# Changing a nanobody against a phage head-tail adaptor

Target, a phage head-tail adaptor: MQAGLLTEIISFLRSETVRDTLGGTSEKWIEVLKKRACVRFKSGVRREVNSEILNSFSITITIRYCKDINEKMRIEYENRKYNILSINRDRKQQSTVIEAEVVNE

Starting nanobody, numbered sequentially along its chain: QVQLQESGGGSVQAGGSLKLSCAASGRTLSRDYMGWFRQAPGQDREFVATINPKGYTFYADSVKGRFTISRDNAKNTGYLQMNSLKPEDTAVYYCAADRVGGYYDEGDFDYWGQGTQVTVSS

Folding the sequences together gives this model.
């Protein structure tokens, strides 16, 4: 993949546990990285489950070779969050290819 | 033209403190990752600290608890407060900025200062 094709910018989020003053805890997603990327959308698949229409939306993301990410992170792109399904690093091509799917929340 | 200019370096005895500044022109730091890296003679450039656009900070283990990164968006300037300095902190310190970035990866930053020398004597 040519570097000039990395025209988008994406964010990587890491979850952190946040403690309130009453001892309760919650999970907060913190942006830890922002990378230039090529984003390719896979064709959306509309599925009907229990009379609901469900958009299954996945993307393939290519960034430069990057060892600082892992599958526990999420991706934010254009106000949508994605769970990372796989990370494939290629030192020969100096690239990292990520498969991700939209977070339904 | 984008310029990043470090200042505040110098010589100090172990246990002392220094505050580095990184003034930016031609680019507004408020939307950037801003970071500090350092390089001792004969060694690779090493991550020190970053601050993201929302103000979250990240530090190398070797400086946690001693260094504080911050920025003043009104002055378009980043800072590195270095306390409890040790001889192994001796290096040229570089600031970096870009819309992309994060901890550990100097390769994401396109804009760099020229560096400021910090020398810590025992």
């Amino acid at each position: 993949m040519q570097a000039g094709l990395l025209t988008e910018i994406i964010s990587f989020l890491r979850s952190e546990t946040v403690r309130d003053t009453l001892g309760g805890t919650s999970e907060k997603w913190i942006e830890v990285l922002k990378k230039r990327a090529c984003v390719r959308f896979k064709s959306g698949v509309r599925r009907e489950v229990n009379s609901e229409i469900l958009n299954s939306f996945s993307i393939t993301i290519t960034i430069r070779y990057c060892k600082d990410i892992n599958e526990k992170m999420r991706i934010e792109y254009e106000n949508r969050k994605y769970n990372i399904l796989s990370i494939n690093r290629d030192r020969k091509q100096q690239s990292t290819v990520i498969e991700a799917e939209v977070v339904n929340e | 033209q984008v310029q990043l200019q470090e200042s505040g370096g110098g010589s100090v005895q172990a246990g002392g403190s220094l505050k580095l500044s990184c003034a930016a022109s031609g680019r507004t730091l408020s939307r950037d990752y801003m970071g500090w890296f350092r390089q001792a003679p004969g060694q690779d450039r090493e991550f020190v600290a970053t601050i993201n656009p929302k103000g979250y900070t990240f530090y190398a283990d070797s400086v946690k608890g001693r260094f504080t990164i911050s920025r003043d968006n009104a002055k378009n300037t980043g800072y590195l407060q270095m306390n409890s300095l040790k001889p192994e902190d001796t290096a040229v310190y570089y600031c970096a900025a870009d819309r992309v970035g994060g901890y550990y990866d100097e390769g994401d930053f396109d804009y760099w200062g020229q560096g400021t020398q910090v020398t810590v004597s025992s």

All structures and binding changes here come from a model's assessment of each variant's interface, so they are computed rather than measured.

## Step 1: Y104L

Carrying Y104L in CDR3, the binder is predicted to bind about as well as its parent, the starting design. The tyrosine rests against target D68, whereas the leucine variant cannot be placed reliably, so its contacts cannot explain the tie. Y104 stays.

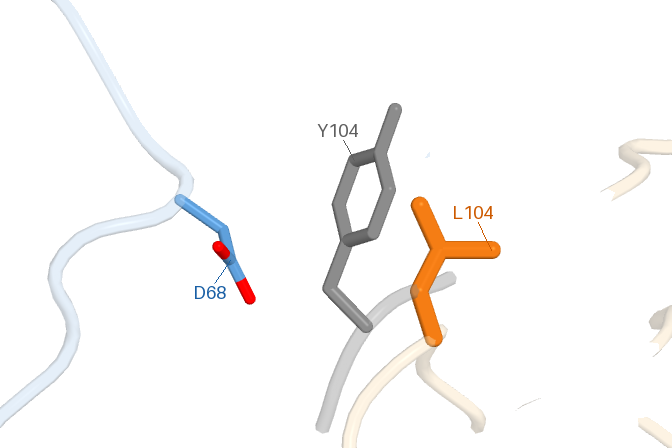
Y104L laid onto the parent's pose, with the old side chain gray, the new one orange and target D68 blue. In every panel, a dashed line is a polar contact in that particular model; some don't hold up in repeat predictions, and the text doesn't count them.

## Step 2: Y103P

Y103P, also in CDR3, is expected to leave the binder holding the target more tightly. The tyrosine hydrogen-bonds to target R14 and packs against target V32, while proline only grazes target V32 and D68. Elsewhere, binder Y56 gains packing against target K28.

Since position 103 itself loses contact, the benefit may be indirect: proline restricts the backbone and could steady the loop. Y103P is carried forward.

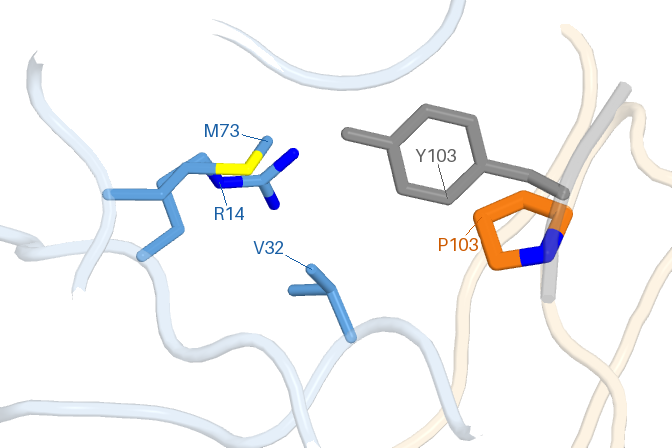
Y103P with target R14, V32 and M73.

## Step 3: D108E

In the model, D108E makes the binder no more or less sticky toward the target. This CDR3 aspartate already packs against target K35 and forms salt bridges with K35 and R64. The longer glutamate keeps these and adds a salt bridge and a backbone hydrogen bond to target R36, while binder P103 settles against target V32.

The cost of ordering a more flexible side chain may cancel the added contacts. The parent keeps D108.

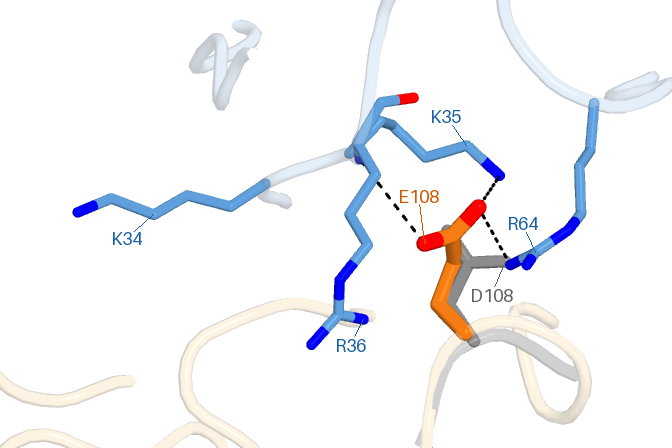
D108E with target K34, K35, R36 and R64.

## Step 4: G102S

The CDR3 variant G102S shows a predicted loss in affinity. Glycine only brushes target V32 and L33. Serine packs against L33, but binder Y56 loses its packing on target K28. The loop may need glycine's small size or backbone freedom here more than it needs another contact, and G102 is retained.

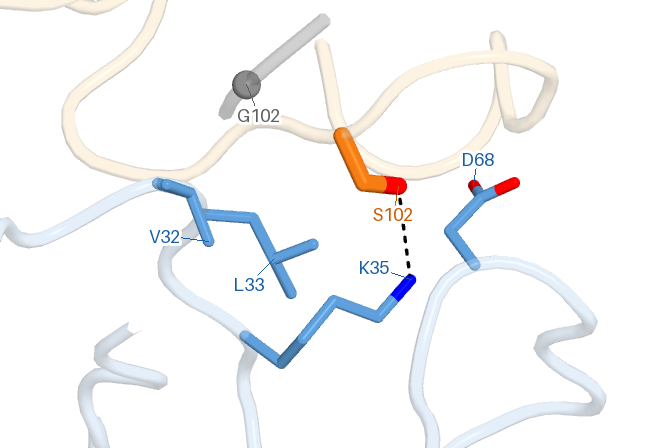
G102S with target V32, L33, K35 and D68.

## Step 5: D105N

For D105N in CDR3, the prediction is essentially no change from the parent. Aspartate forms a salt bridge with target K35 but also sits near the like charge of target D68. Neutral asparagine hydrogen-bonds to K35 instead, and binder Y56 no longer packs against target K28.

Removing the charge plausibly gives up an attraction and a repulsion together. D105 stays.

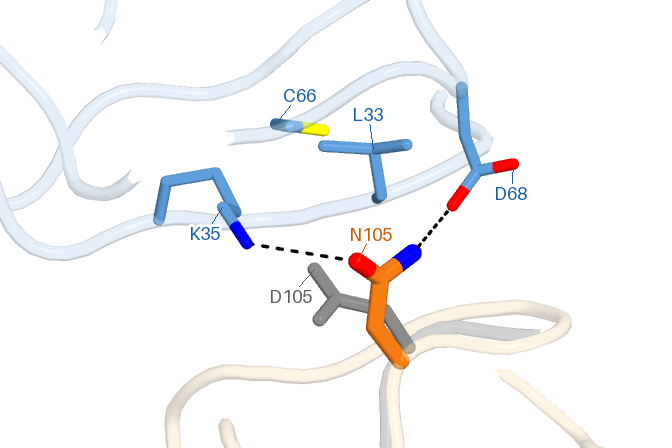
D105N with target L33, K35, C66 and D68.

## Step 6: F58Q

With F58Q in CDR2, the design is predicted to be a stronger binder than the parent. Phenylalanine simply packs against target V32. Glutamine preserves that packing, and its amide also hydrogen-bonds to the V32 backbone: even a hydrophobic residue offers polar partners through its main chain.

Nearby, binder Y56 trades its contacts with target K28 for hydrogen bonds to target R14 and E16 and packing on V32. Both the new backbone bond and this rearrangement may contribute. F58Q joins the parent.

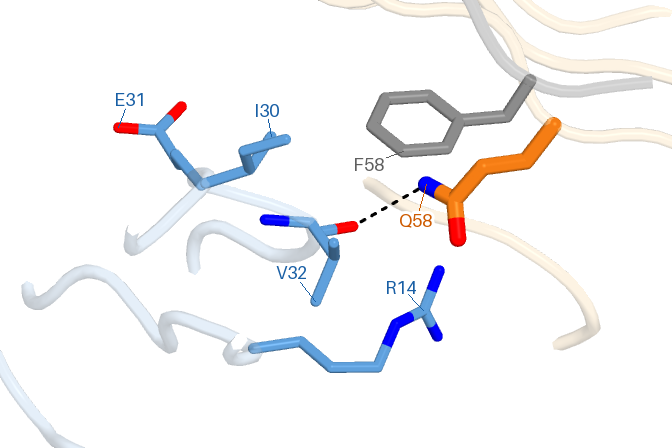
F58Q with target R14, I30, E31 and V32.

## Step 7: Y104W

Y104W is expected to leave the binder attached less tightly. Tryptophan lies against target D68 as tyrosine does, but its CDR3 neighbor P103 loses packing on target L33. Given that the smaller leucine ties in step 1, the trouble may be extra bulk disturbing the loop. Y104 is kept.

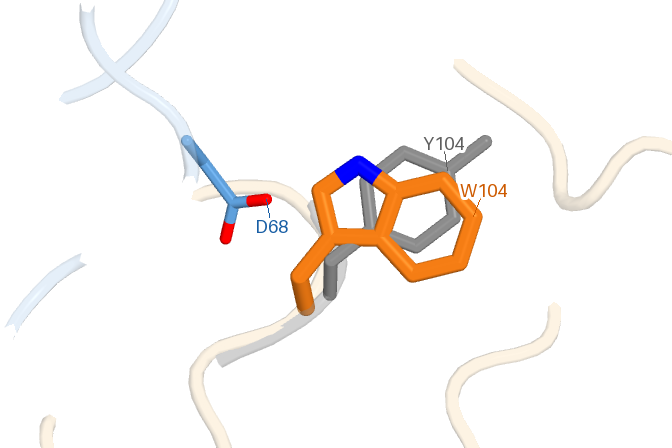
Y104W with target D68.

## Step 8: G101A

As modelled, G101A renders the binder far less sticky toward the target. This CDR3 glycine makes a backbone-to-backbone hydrogen bond with K34, in a target strand. With alanine, the model finds no dependable binding arrangement.

Such pairing brings the main chains close, so even a methyl group may crowd the site or disfavor the backbone shape it needs. G101 stays.

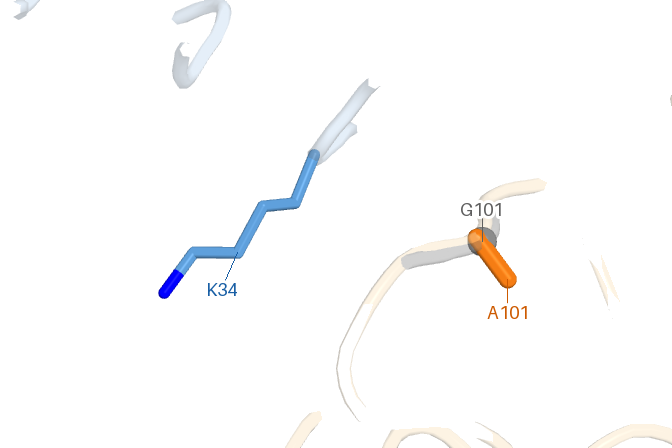
G101A with target K34.

## Step 9: V100T

Variant V100T gives a computed gain in affinity. At this CDR3 position, valine and threonine both pack against target I9, K34, K35 and R36, so the contacts alone do not explain it. Threonine keeps the branched shape while replacing a methyl with a hydroxyl, which may better suit such charged surroundings. V100T is carried forward.

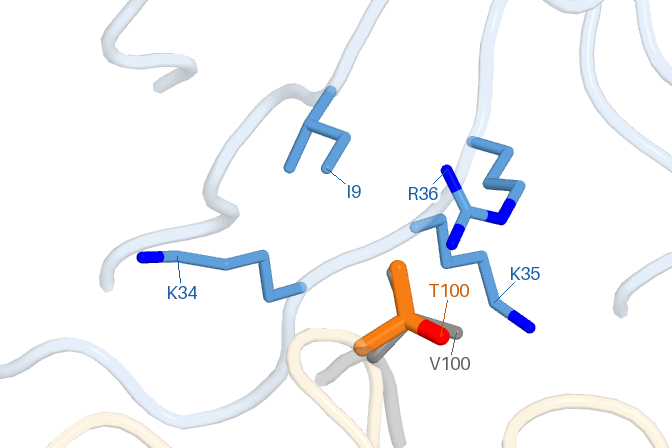
V100T with target I9, K34, K35 and R36.

## Step 10: Q58L

For Q58L, the prediction is a large regression from the parent. Leucine cannot make glutamine's side-chain hydrogen bond to the target V32 backbone, and it only skims target R14 and V32. Binder T100 gains a hydrogen bond to target R36, evidently without making up the difference.

Together with step 6, this suggests that this CDR2 site rewards both reach and a polar tip. Q58 remains.

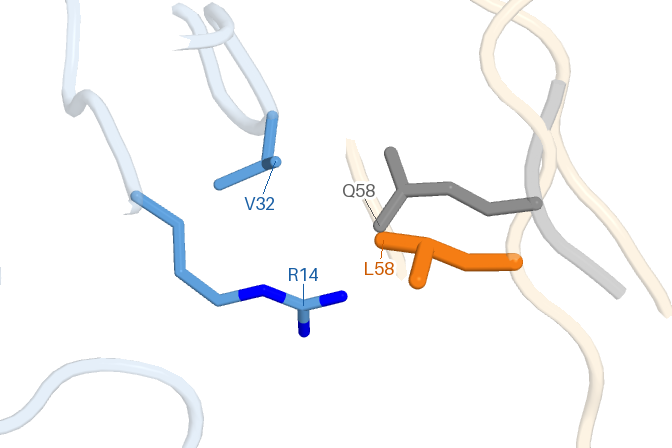
Q58L with target R14 and V32.

## Step 11: D98G, R99L and F109Y

Carrying D98G, R99L and F109Y together in CDR3, the binder is predicted to bind more strongly than the parent. Binder D98, salt-bridged to target R36 in the starting design, hardly reaches it by now, and glycine makes no lasting contact. At binder position 99, leucine packs against target I9 as arginine does. Neither residue at binder position 109 steadily touches the target.

Leucine may be a better partner for hydrophobic I9, and glycine may relax the loop, but no variant separates these effects. All three changes enter the parent.

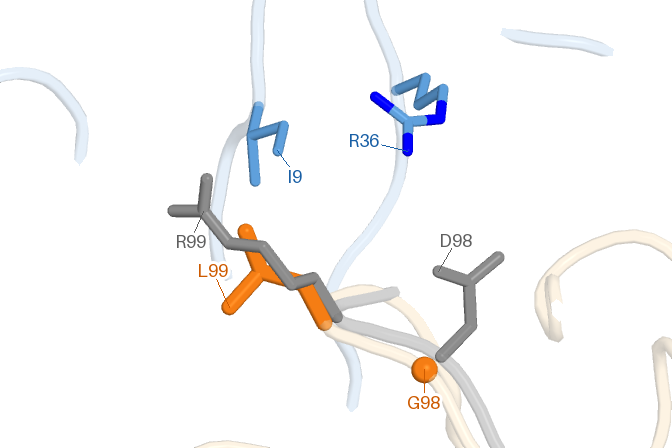
R99L and D98G with target I9 and R36.

## Step 12: G102L

G102L is expected to leave the binder gripping the target far less tightly. Glycine's light touch on target V32 and L33 gives way to a complex that the model cannot confidently arrange. Serine hurts here and the larger leucine hurts more, though in a different parent, which suggests there is little room for a side chain. G102 stays.

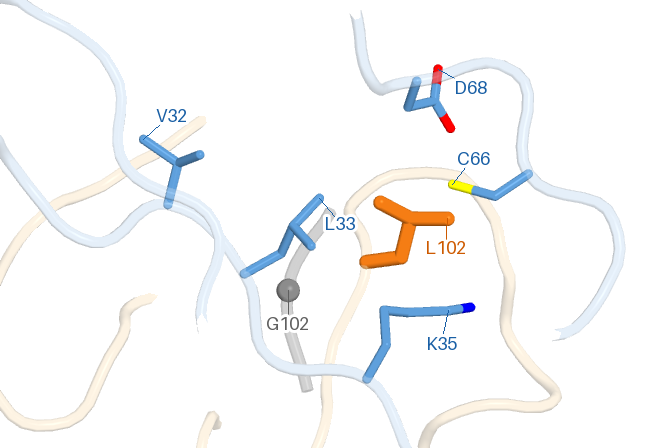
G102L with target V32, L33, K35, C66 and D68.

## Step 13: G107E

In the model, G107E in CDR3 leaves the binder about as sticky as before. Glutamate retains glycine's backbone hydrogen bond to target R64 and adds packing and a salt bridge there. However, binder D105 loses its own bridge to R64 and ends up near negatively charged target D68, while binder Y56 loses packing on target E16.

The new acid seems to take over a partner that is already engaged. The parent keeps G107.

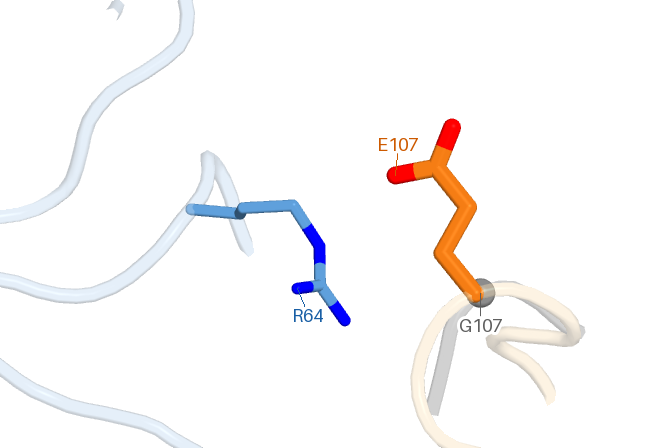
G107E with target R64.

## Step 14: G101S

Variant G101S shows a large predicted loss in affinity. The backbone hydrogen bond with target K34 survives, and binder P103 gains packing on target D68. Yet binder T100 loses its packing against target I9, as does binder Y56 against target E16. Making room for serine may shift other parts of the interface even while the local bond holds. G101 is retained.

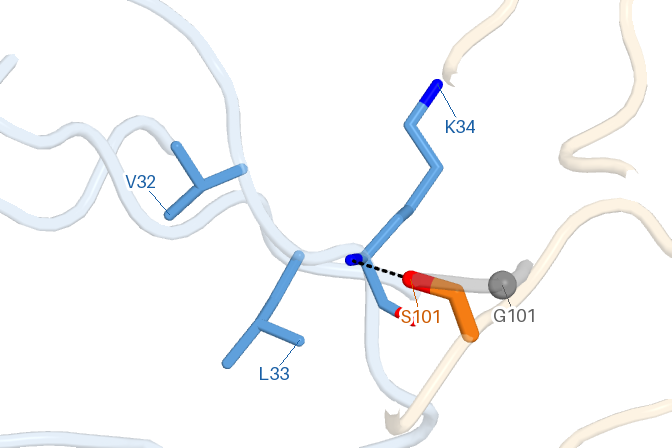
G101S with target V32, L33 and K34.

## Step 15: Q58E, G101E and D108I

For Q58E in CDR2 with G101E and D108I in CDR3, the computed result is a steep drop from the parent. The original residues supply hydrogen bonds to the backbones of target V32 and K34, and salt bridges to target K35 and R64. The variant has no trustworthy placement to compare with them.

Losing G101 could be enough, judging from earlier steps, but the damage cannot be assigned to any one change. None is kept.

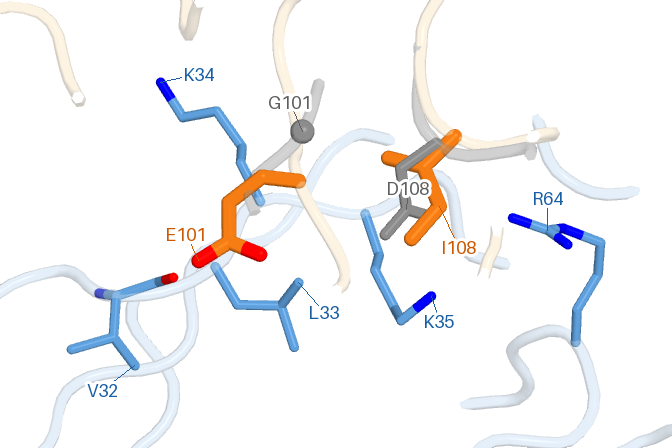
D108I and G101E laid onto the parent's pose, with target V32, L33, K34, K35 and R64.

## Step 16: G101W

With G101W, the design is predicted to be a far weaker binder than the parent. Glycine pairs with the backbone of target K34, whereas the tryptophan variant's position is too uncertain to read contacts from. As alanine and serine also fare badly, the likely problem is having any side chain here. G101 stays.

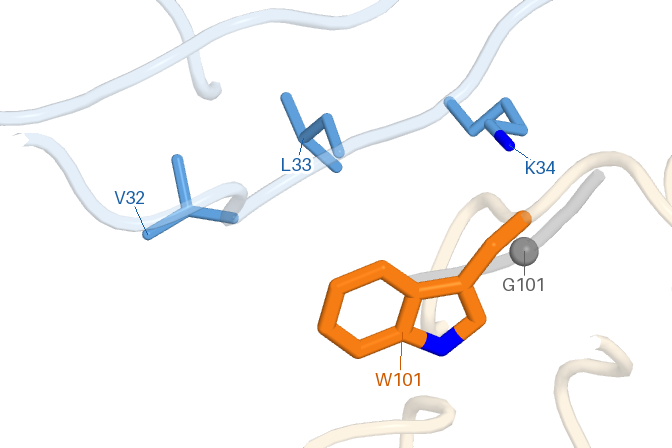
G101W with target V32, L33 and K34.

## The final design

The best design comes from step 11 and carries F58Q, D98G, R99L, V100T, Y103P and F109Y. It is predicted to bind far better than the start, and its interface is modelled with confidence.

Final sequence: QVQLQESGGGSVQAGGSLKLSCAASGRTLSRDYMGWFRQAPGQDREFVATINPKGYTQYADSVKGRFTISRDNAKNTGYLQMNSLKPEDTAVYYCAAGLTGGPYDEGDYDYWGQGTQVTVSS

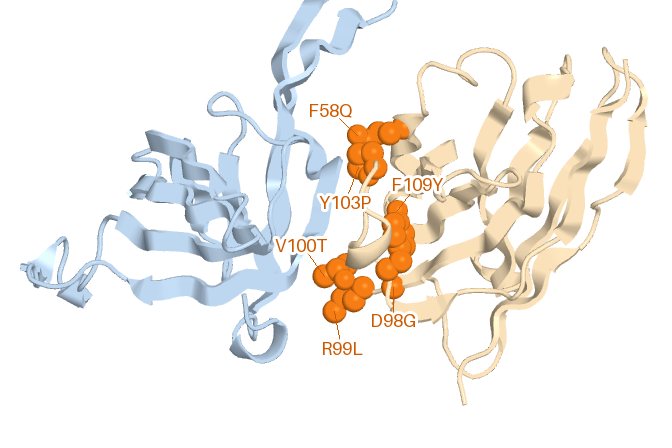
The whole final complex, with the target pale blue, the binder pale orange and side chains that differ from the start as orange spheres.

## What this target wants from a binder

The predictions favor a close fit along the target strand from E31 to R36. Binder G101 pairs with the backbone of target K34, and every replacement tried at binder positions 101 and 102 lowers predicted binding, so both are best left as glycine. On either side, the model prefers threonine to valine at 100 and proline to tyrosine at 103. Binder L99 and T100 cover target I9, though leucine's benefit is never tested alone.

Polar side chains that reach the target's backbone also feature. Glutamine at binder position 58, bonding to target V32, is favored over phenylalanine and leucine. Binder Y33 and N52 bond to the backbones of target L33 and E31 respectively, and binder Y56 bonds to target R14 and E16, although these three positions are never varied.

Acidic side chains meet the target's basic patch: binder D105 and D108 pair with target K35 and R64, and binder D110 with target R36. Lengthening the acid at 108, adding one at 107 or neutralizing 105 brings no predicted gain. Overall, the predictions argue against side chains at binder 101 and 102, leucine at 58 and tryptophan at 104, and against judging a new contact without checking what is lost elsewhere.